# Reading side-chain substitutions in a minibinder for a Helicobacter STAS domain protein

Our target is a STAS domain-containing protein from Helicobacter: MKLQKINENTFNLRGKLKDMSDYSELKSLLEKKRKRGELEVIFNIPNAKEINLYILGYWLKLAKKNNFNFIIYIENSYLYNNFLKLGLHKFLKVINGSME

Our starting design is a 70-residue minibinder: MTAFEIVKKNVENLAGGPDKIRENLSVYQLEGVLEVAEVLSEEETDEKVKEKTKNYIKFLKKQIKIKKKQ

The two are predicted to dock like this:
């Protein structure tokens, strides 16, 4: 995964979101934002076809227990539909498409 | 495939088998999966699947508790 900052609350997550290193990088970013009270976060996911459940669970925990407001743009329709099937859209705002 | 079966298969694949879950998955990984499983339990309308999901949640919580004592 490659994390690319677009602006203060908006990030591109390029490539695959599969490994503990991807989780650790996201955790580092979001812990800093939590400490600063910056709870509005936008992720754009242009390439990933799947995301490991423990990464999704981390976002879900932050939304439910730490009042994060996530907006997640998902280019891949299969991945988007999996978000819906798992009920994640009830806690994370998910959009099938790109920010562009 | 039910949402429960997707979660169970994912956990077992990550661990390399159902008997390797406590040994090979970190507390962070198990807690993340647990958050998803709890949402699925709340959303499930089939009572047999919902009960299986709740039992799996109990299993995951037990593994987390044991790992935190190690």
């Amino acid at each position: 995964m490659k994390l690319q900052k677009i602006n203060e609350n908006t990030f591109n997550l390029r490539g695959k979101l599969k490994d503990m290193s991807d989780y650790s990088e996201l955790k580092s970013l979001l812990e800093k934002k939590r400490k600063r009270g910056e709870l509005e976060v936008i992720f754009n996911i242009p390439n990933a076809k799947e995301i490991n459940l423990y990464i999704l669970g981390y976002w879900l925990k932050l939304a439910k227990k730490n009042n994060f407001n996530f907006i997640i743009y998902i280019e891949n329709s299969y991945l988007y539909n999996n978000f819906l099937k798992l009920g994640l859209h009830k806690f994370l705002k998910v959009i099938n498409g790109s920010m562009e | 495939m039910t949402a429960f079966e997707i979660v169970k298969k994912n956990v077992e694949n990550l661990a390399g088998g159902p008997d390797k879950i406590r040994e090979n998955l970190s507390v962070y990984q198990l807690e993340g999966v647990l958050e998803v499983a709890e949402v699925l339990s709340e959303e499930e309308t089939d009572e047999k699947v919902k009960e299986k999901t709740k039992n799996y949640i109990k299993f995951l919580k037990k593994q987390i508790k044991i790992k935190k004592k190690q």

The site is mostly helical. The target offers a hydrophobic surface that includes Leu53, Tyr54, Leu60, Leu86 and Phe91, along with Met20, Tyr23 and several lysines. The binder meets it with its first and second helices.

All the structures and outcomes we will discuss are computed predictions, with no binding measurements behind them. We compare each variant with the current lead, the best design up to that point, and substitutions always belong to the binder.

## Asn10Thr

We begin in the first helix with Asn10Thr, which ranks worse than the starting design. The asparagine rests against target Leu53, whereas the threonine variant cannot be placed on the target with confidence. Threonine branches at its beta carbon and may fit less comfortably here, but we have no reliable new contacts to check.

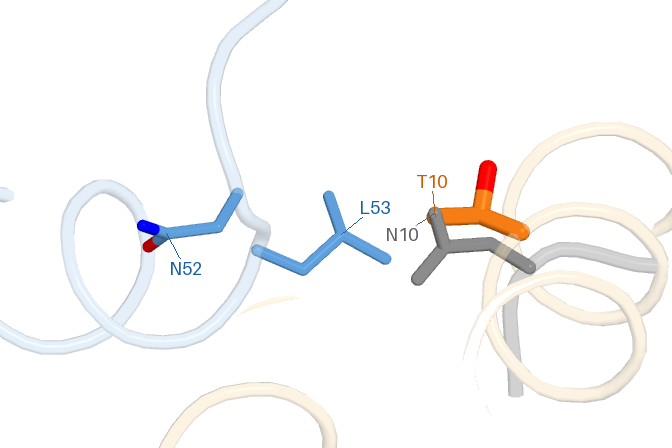
Asn10Thr beside target Asn52 and Leu53, with the old side chain in gray, the new one in orange and target residues in blue. Throughout, dashed lines are the polar contacts of just the one model drawn; only those that persist from model to model count as bonds in the text.

## Glu35Ala

In the second helix, Glu35Ala also ranks worse. Glutamate lies against target Gly57 and Lys61 and forms a salt bridge with Lys65. Alanine has neither that reach nor that charge, which may be why the binder's placement becomes uncertain.

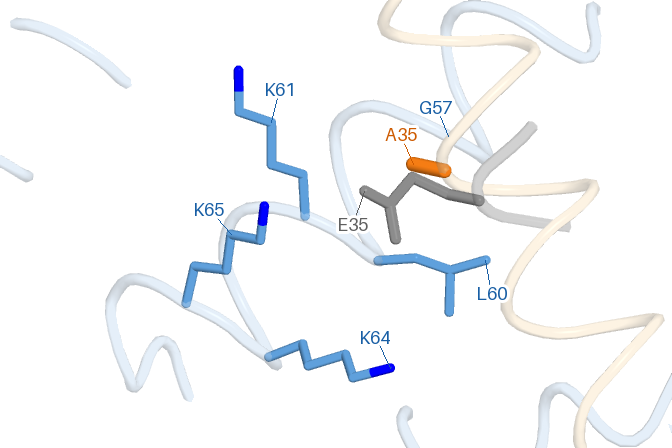
Glu35Ala with target Gly57, Lys61 and Lys65.

## Val36Ile

Val36Ile ranks far better and becomes the current lead. Valine, on the second helix, touches only target Leu53, while isoleucine also reaches Leu56 and Gly57. Glycine has no side chain and leaves room on a helix surface, so the added carbon plausibly fills a hollow.

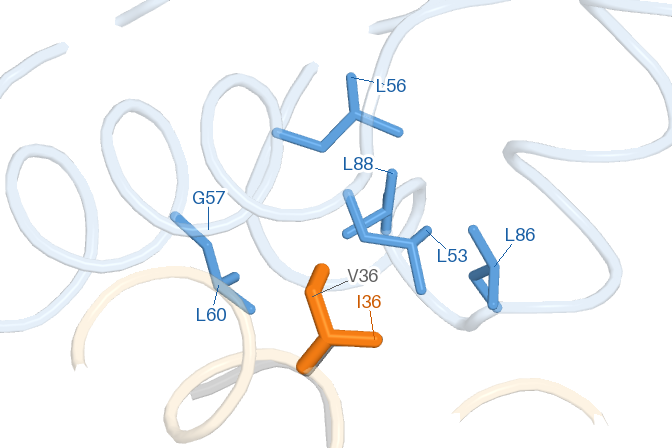
Val36Ile among target Leu53, Leu56, Gly57 and neighboring leucines.

## Tyr28Glu

With Tyr28Glu, the ranking hardly moves, and we keep tyrosine. Its ring, on the second helix, contacts target Met20 and Tyr23, and the residue hydrogen-bonds to Lys27. Glutamate gives up Met20, retains Tyr23 and makes a salt bridge with Lys27, so charge pairing may offset the lost packing.

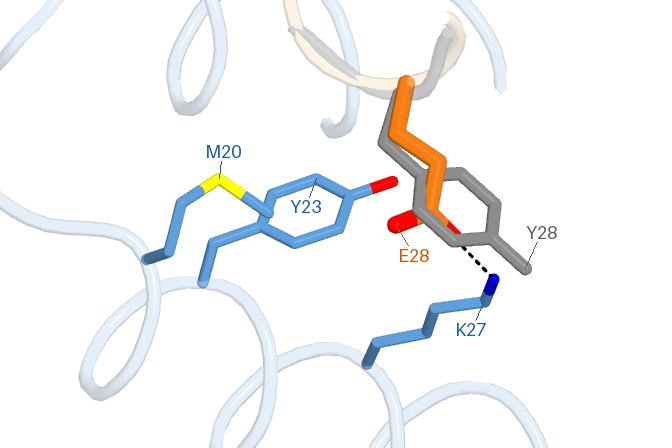
Tyr28Glu facing target Met20, Tyr23 and Lys27.

## Asn10Ile, Leu14Tyr and Gln29Gly

Together, Asn10Ile, Leu14Tyr and Gln29Gly rank worse. Binder position 10 switches from target Leu53 to Leu86. Position 14 leaves target Tyr54 for Leu53 and a hydrogen bond to the Ile51 backbone. Where glutamine meets target Met20 and Tyr54, glycine only grazes Leu53.

The whole binder shifts. Its Met1 and Ile6 find new contacts around target Leu86, Lys90 and Phe91, while its Tyr28 loses target Tyr23 and Lys27, and its Val33 loses Tyr54. We cannot assign that rearrangement to any one substitution.

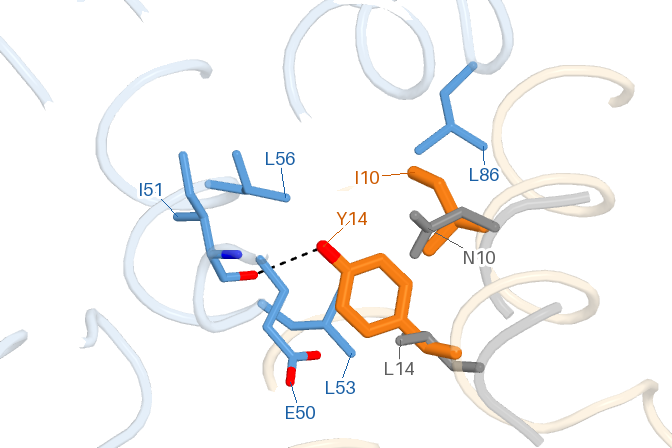
Leu14Tyr and Asn10Ile near target Ile51, Leu53 and Leu86, with the old binder overlaid on the new pose.

## Leu14Pro, Val33Tyr and Leu40Phe

The variant carrying Leu14Pro, Val33Tyr and Leu40Phe ranks far worse. In the current lead, Leu14 and Val33 both touch target Tyr54, and Leu40 touches target Leu86. After the change, no dependable arrangement emerges. Proline can disrupt a helix and the larger rings could crowd the interface, but this variant cannot separate those possibilities.

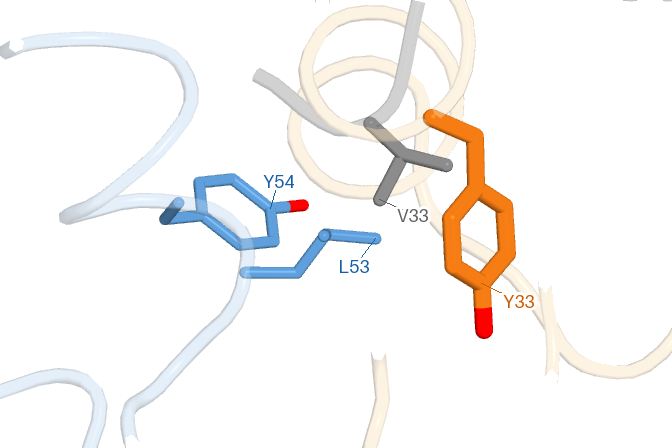
Val33Tyr next to target Leu53 and Tyr54.

## Tyr28Ile, Glu35Asp and Leu40Phe

Combining Tyr28Ile, Glu35Asp and Leu40Phe likewise gives a far worse ranking. The original side chains supply a hydrogen bond to target Lys27, a salt bridge to Lys65 and packing against Leu86, respectively. The new complex is too uncertain to read. Aspartate's shorter reach or phenylalanine's bulk could contribute, although neither is tested alone.

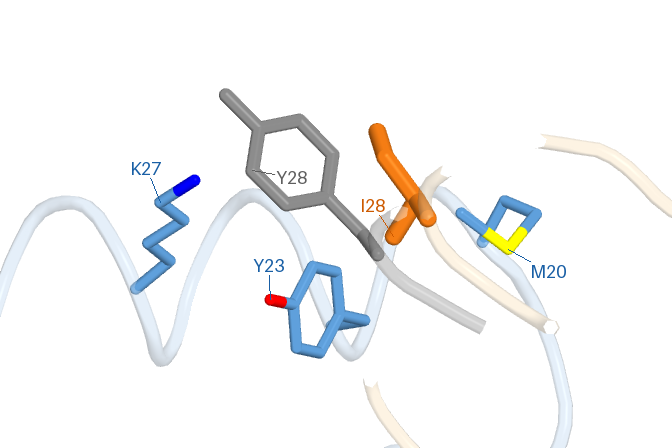
Tyr28Ile with target Met20, Tyr23 and Lys27.

## Leu40Val

Leu40Val ranks far better, and we carry it forward with Ile36. Both leucine and valine contact target Leu86 from the second helix, so the interesting changes lie elsewhere. Binder Ile6 now reaches target Leu86, binder Ile36 reaches Leu88, and binder Val39 reaches Gly87, although the hydrogen bond from binder Tyr28 to target Lys27 is lost. We can infer that a smaller side chain lets the surrounding surfaces settle closer together.

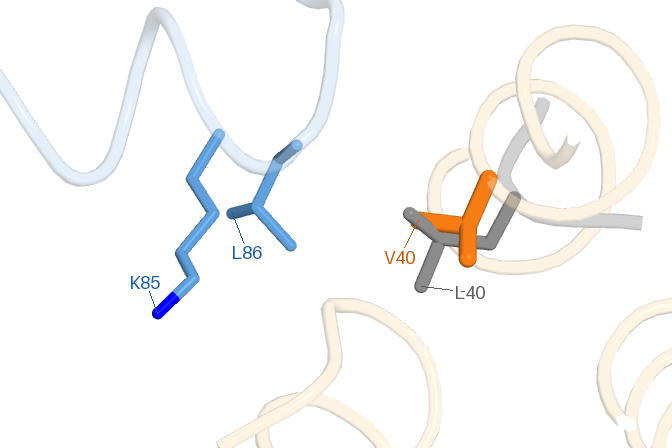
Leu40Val beside target Lys85 and Leu86.

## Ile6Glu, Val33Ala and Glu42Asp

Next come Ile6Glu, Val33Ala and Glu42Asp, which jointly rank far worse. Position 6, in the first helix, gains a salt bridge to target Lys85 but loses Leu86. Alanine at 33 no longer holds target Leu53 and Tyr54, and aspartate at 42 loses a faint touch on Lys64 and Phe91. Binder Val7 also comes away from target Leu53. The new charge pair apparently cannot repay so much lost hydrophobic contact.

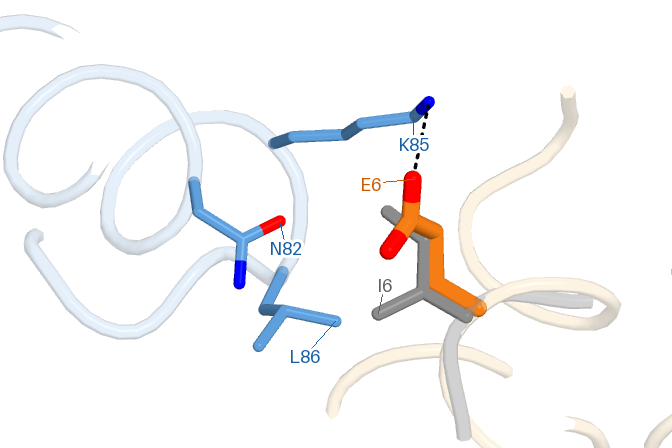
Ile6Glu near target Asn82, Lys85 and Leu86.

## Val33Phe

On its own, Val33Phe ranks about level with the current lead and is not adopted. The ring meets target Leu53 and Tyr54 from the second helix, just as valine does, and binder Asn10 gains a hydrogen bond to the Leu53 backbone. There seems to be room for an aromatic residue, without a clear reward.

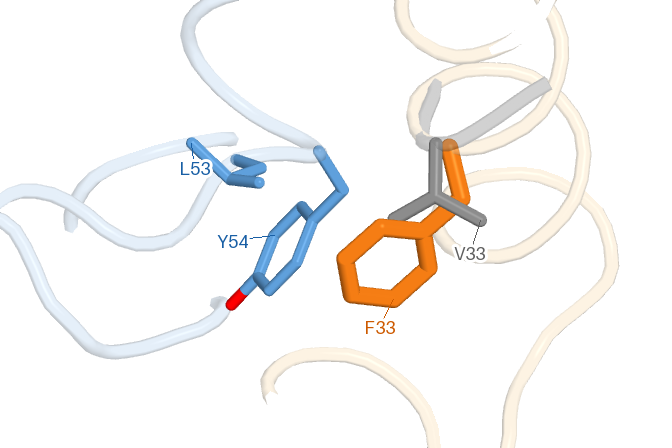
Val33Phe against target Leu53 and Tyr54.

## Glu43Asn

Glu43Asn also leaves the ranking essentially unchanged, so the current lead stands. Farther along the second helix, a salt bridge to target Lys90 becomes a hydrogen bond, and packing against that lysine persists. A neutral polar partner appears to be enough here.

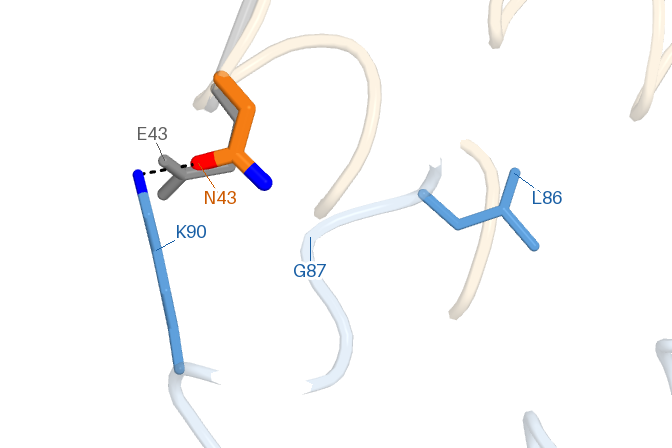
Glu43Asn with target Leu86, Gly87 and Lys90.

## Leu14Thr, Val33Phe and Glu43Asn

Now put Leu14Thr together with Val33Phe and Glu43Asn: the variant ranks better, and all three enter the current lead. Threonine keeps leucine's contact with target Tyr54 and adds a hydrogen bond to Asn52. Phenylalanine covers target Leu53 and Tyr54, while asparagine touches Gly87 and hydrogen-bonds to Lys90. Binder Asn10 and Tyr28 also gain hydrogen bonds, to the target's Leu53 backbone and Lys27 respectively.

It is tempting to credit threonine, since the other two substitutions are neutral individually. But we never see it alone, and the benefit may depend on the combination.

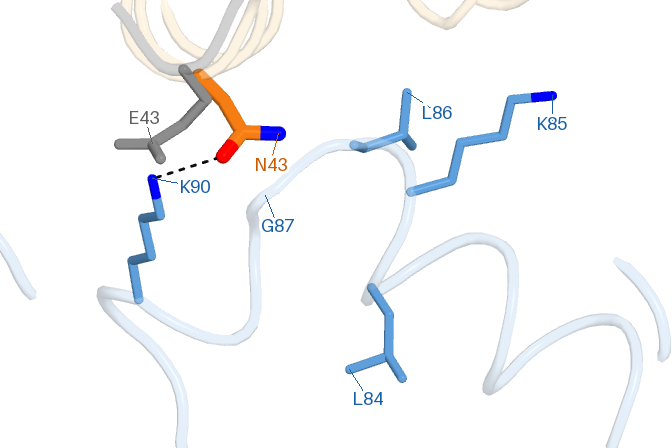
Glu43Asn alongside target Lys85, Leu86, Gly87 and Lys90.

## Gln29Leu

Gln29Leu ranks worse. Either side chain contacts target Met20 and Tyr54 from the second helix, but with leucine, binder Tyr28 loses target Tyr23 and Lys27, and binder Ile36 loses Leu56. Perhaps the branched shape nudges the helix out of position. Keeping a residue's own partners does not guarantee that its neighbors keep theirs.

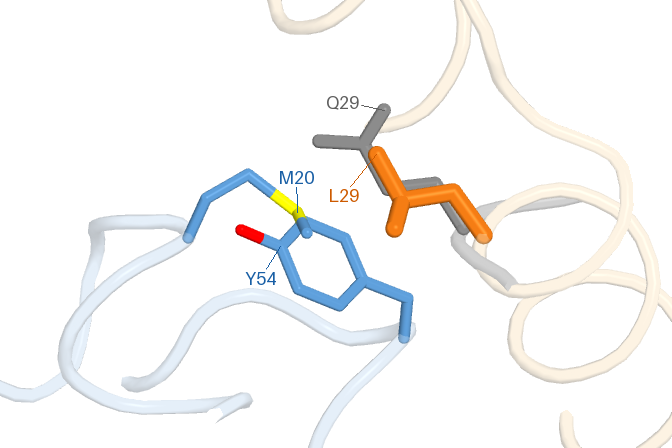
Gln29Leu by target Met20 and Tyr54.

## Tyr28Asp, Phe33Tyr and Ile36Val

Taken together, Tyr28Asp, Phe33Tyr and Ile36Val rank about the same as the current lead, which we retain. Aspartate loses target Met20, keeps Tyr23 and forms a salt bridge with Lys27. Tyrosine preserves the ring's packing and adds a hydrogen bond to target Asn52. Valine retreats to target Leu53 alone, and binder Thr14 loses target Tyr54. The polar gains may balance the losses, or each change may simply matter little.

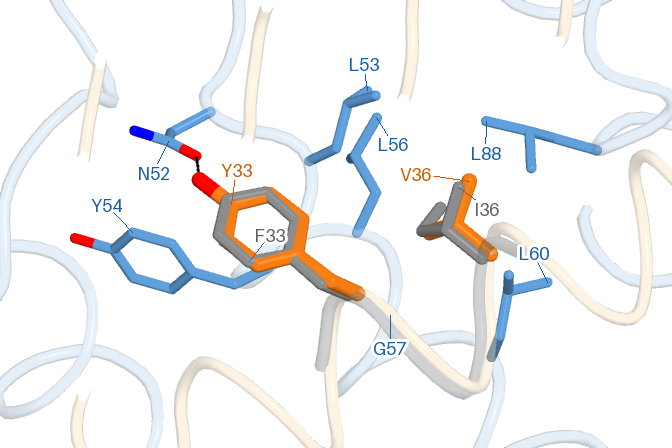
Ile36Val and Phe33Tyr with target Asn52, Leu53, Tyr54 and Leu56.

## Tyr28Met

Tyr28Met makes no appreciable difference to the ranking, and tyrosine stays. Methionine keeps the contact with target Tyr23 but lacks those with Met20 and Lys27. As with glutamate earlier, this suggests that the position does not require a ring.

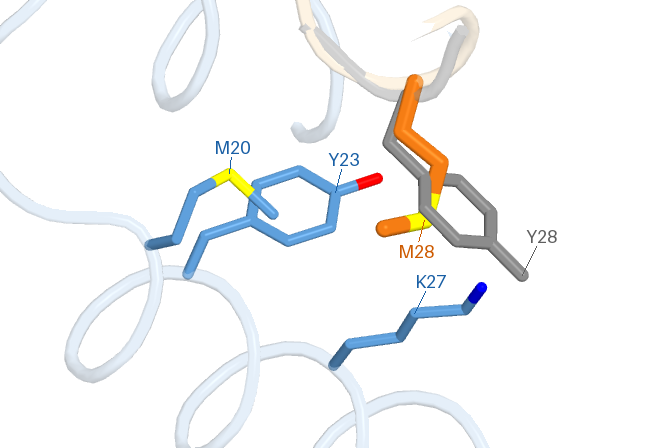
Tyr28Met near target Met20, Tyr23 and Lys27.

## Ile36Val

Ile36Val by itself ranks on a par with the current lead, which keeps isoleucine. Isoleucine touches target Leu53, Leu56, Gly57, Leu60 and Leu88, whereas valine touches only Leu53. Remember how much the opposite substitution helps the starting design. These contacts do not explain the difference, though the substitutions adopted since may make the interface less dependent on this position.

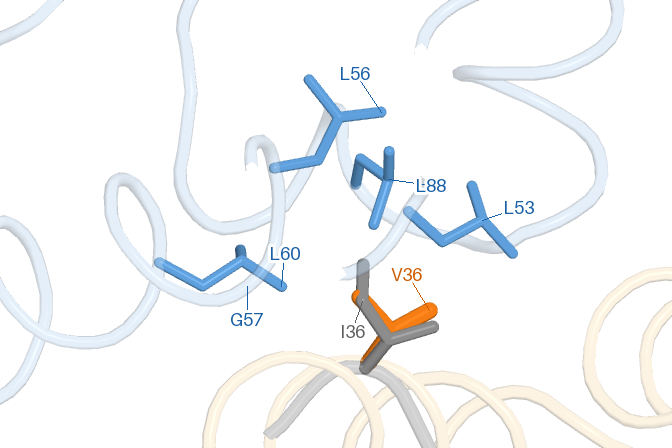
Ile36Val among target Leu53, Leu56, Gly57, Leu60 and Leu88.

## Gln29Ala

With Gln29Ala, the design ranks far worse. Alanine still touches target Tyr54 but no longer reaches Met20. Binder Val7 also loses target Leu53, and binder Tyr28 loses its hydrogen bond to Lys27. Considering leucine as well, we can infer that glutamine's length matters along with its shape or polarity.

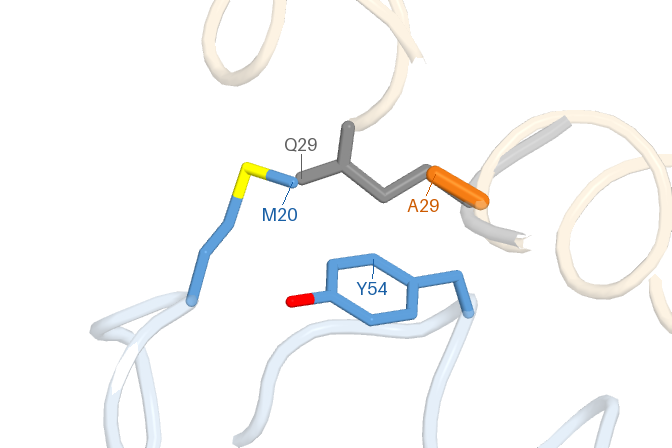
Gln29Ala beside target Met20 and Tyr54.

## Met1Phe, Val7Met and Val39Ala

Met1Phe, Val7Met and Val39Ala together leave the ranking about where it is, and none is carried forward. Position 1 hydrogen-bonds to target Lys85 through its backbone, which survives the change of side chain. Position 7 still meets target Leu53. At 39, valine's packing against target Leu60, Gly87 and Phe91 gives way to glancing contacts with Leu60, Leu86 and Phe91, and binder Ile36 loses Leu60. Why the thinner packing costs so little is unclear from the contacts.

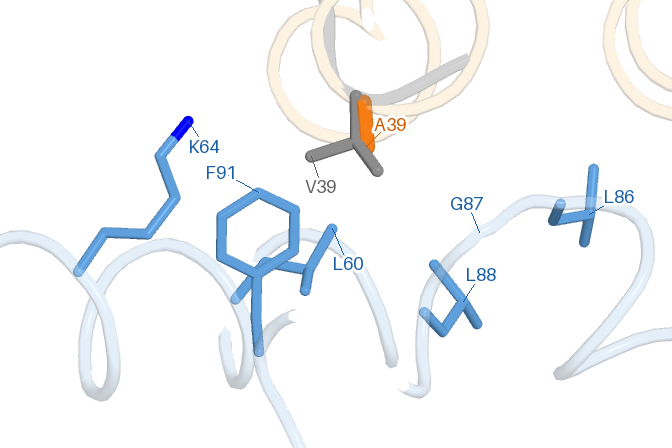
Val39Ala with target Leu60, Leu86, Gly87 and Phe91.

## The resulting design and what the target wants

The best design overall carries Leu14Thr, Val33Phe, Val36Ile, Leu40Val and Glu43Asn. It ranks far better than the start, and its interface is predicted with confidence.

Here is its sequence: MTAFEIVKKNVENTAGGPDKIRENLSVYQLEGFLEIAEVVSENETDEKVKEKTKNYIKFLKKQIKIKKKQ

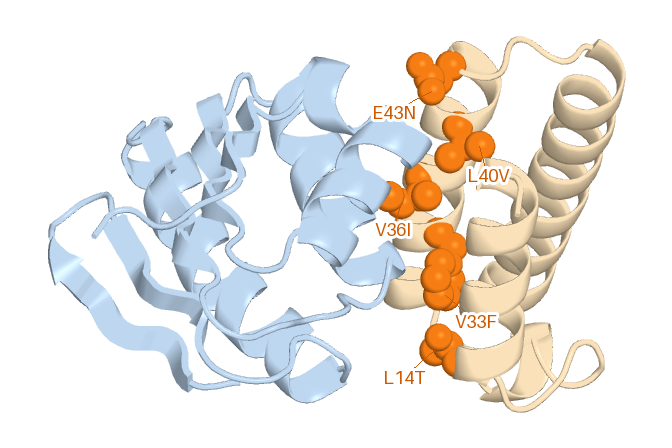
The whole final complex, with the target in pale blue, the binder in pale orange and side chains that differ from the start as orange spheres.

So what should you take away? The predictions favor a hydrophobic center with carefully sized side chains. Valine is preferred over leucine at binder position 40, against target Leu86. Isoleucine at 36 spans the surface around target Leu53 and Gly57, although its advantage depends on the rest of the design. Valine or phenylalanine serves at 33, and binder Ile6, Val7 and Val39 extend the packing.

Around that center, the predictions favor polar binder residues with suitable reach: Gln29 against target Met20 and Tyr54, Asn10 at target Leu53, and Glu35 paired with target Lys65. Binder Thr14 suits target Asn52, at least in the company of binder Phe33 and Asn43. Position 28 accepts tyrosine, glutamate or methionine, and 43 accepts glutamate or asparagine.

For stronger predicted binding, avoid alanine or leucine at 29, threonine at 10 and alanine at 35. Be wary, too, of proline at 14, phenylalanine at 40 and stripping hydrophobic bulk from 6 and 33, remembering that those warnings come only from combined substitutions.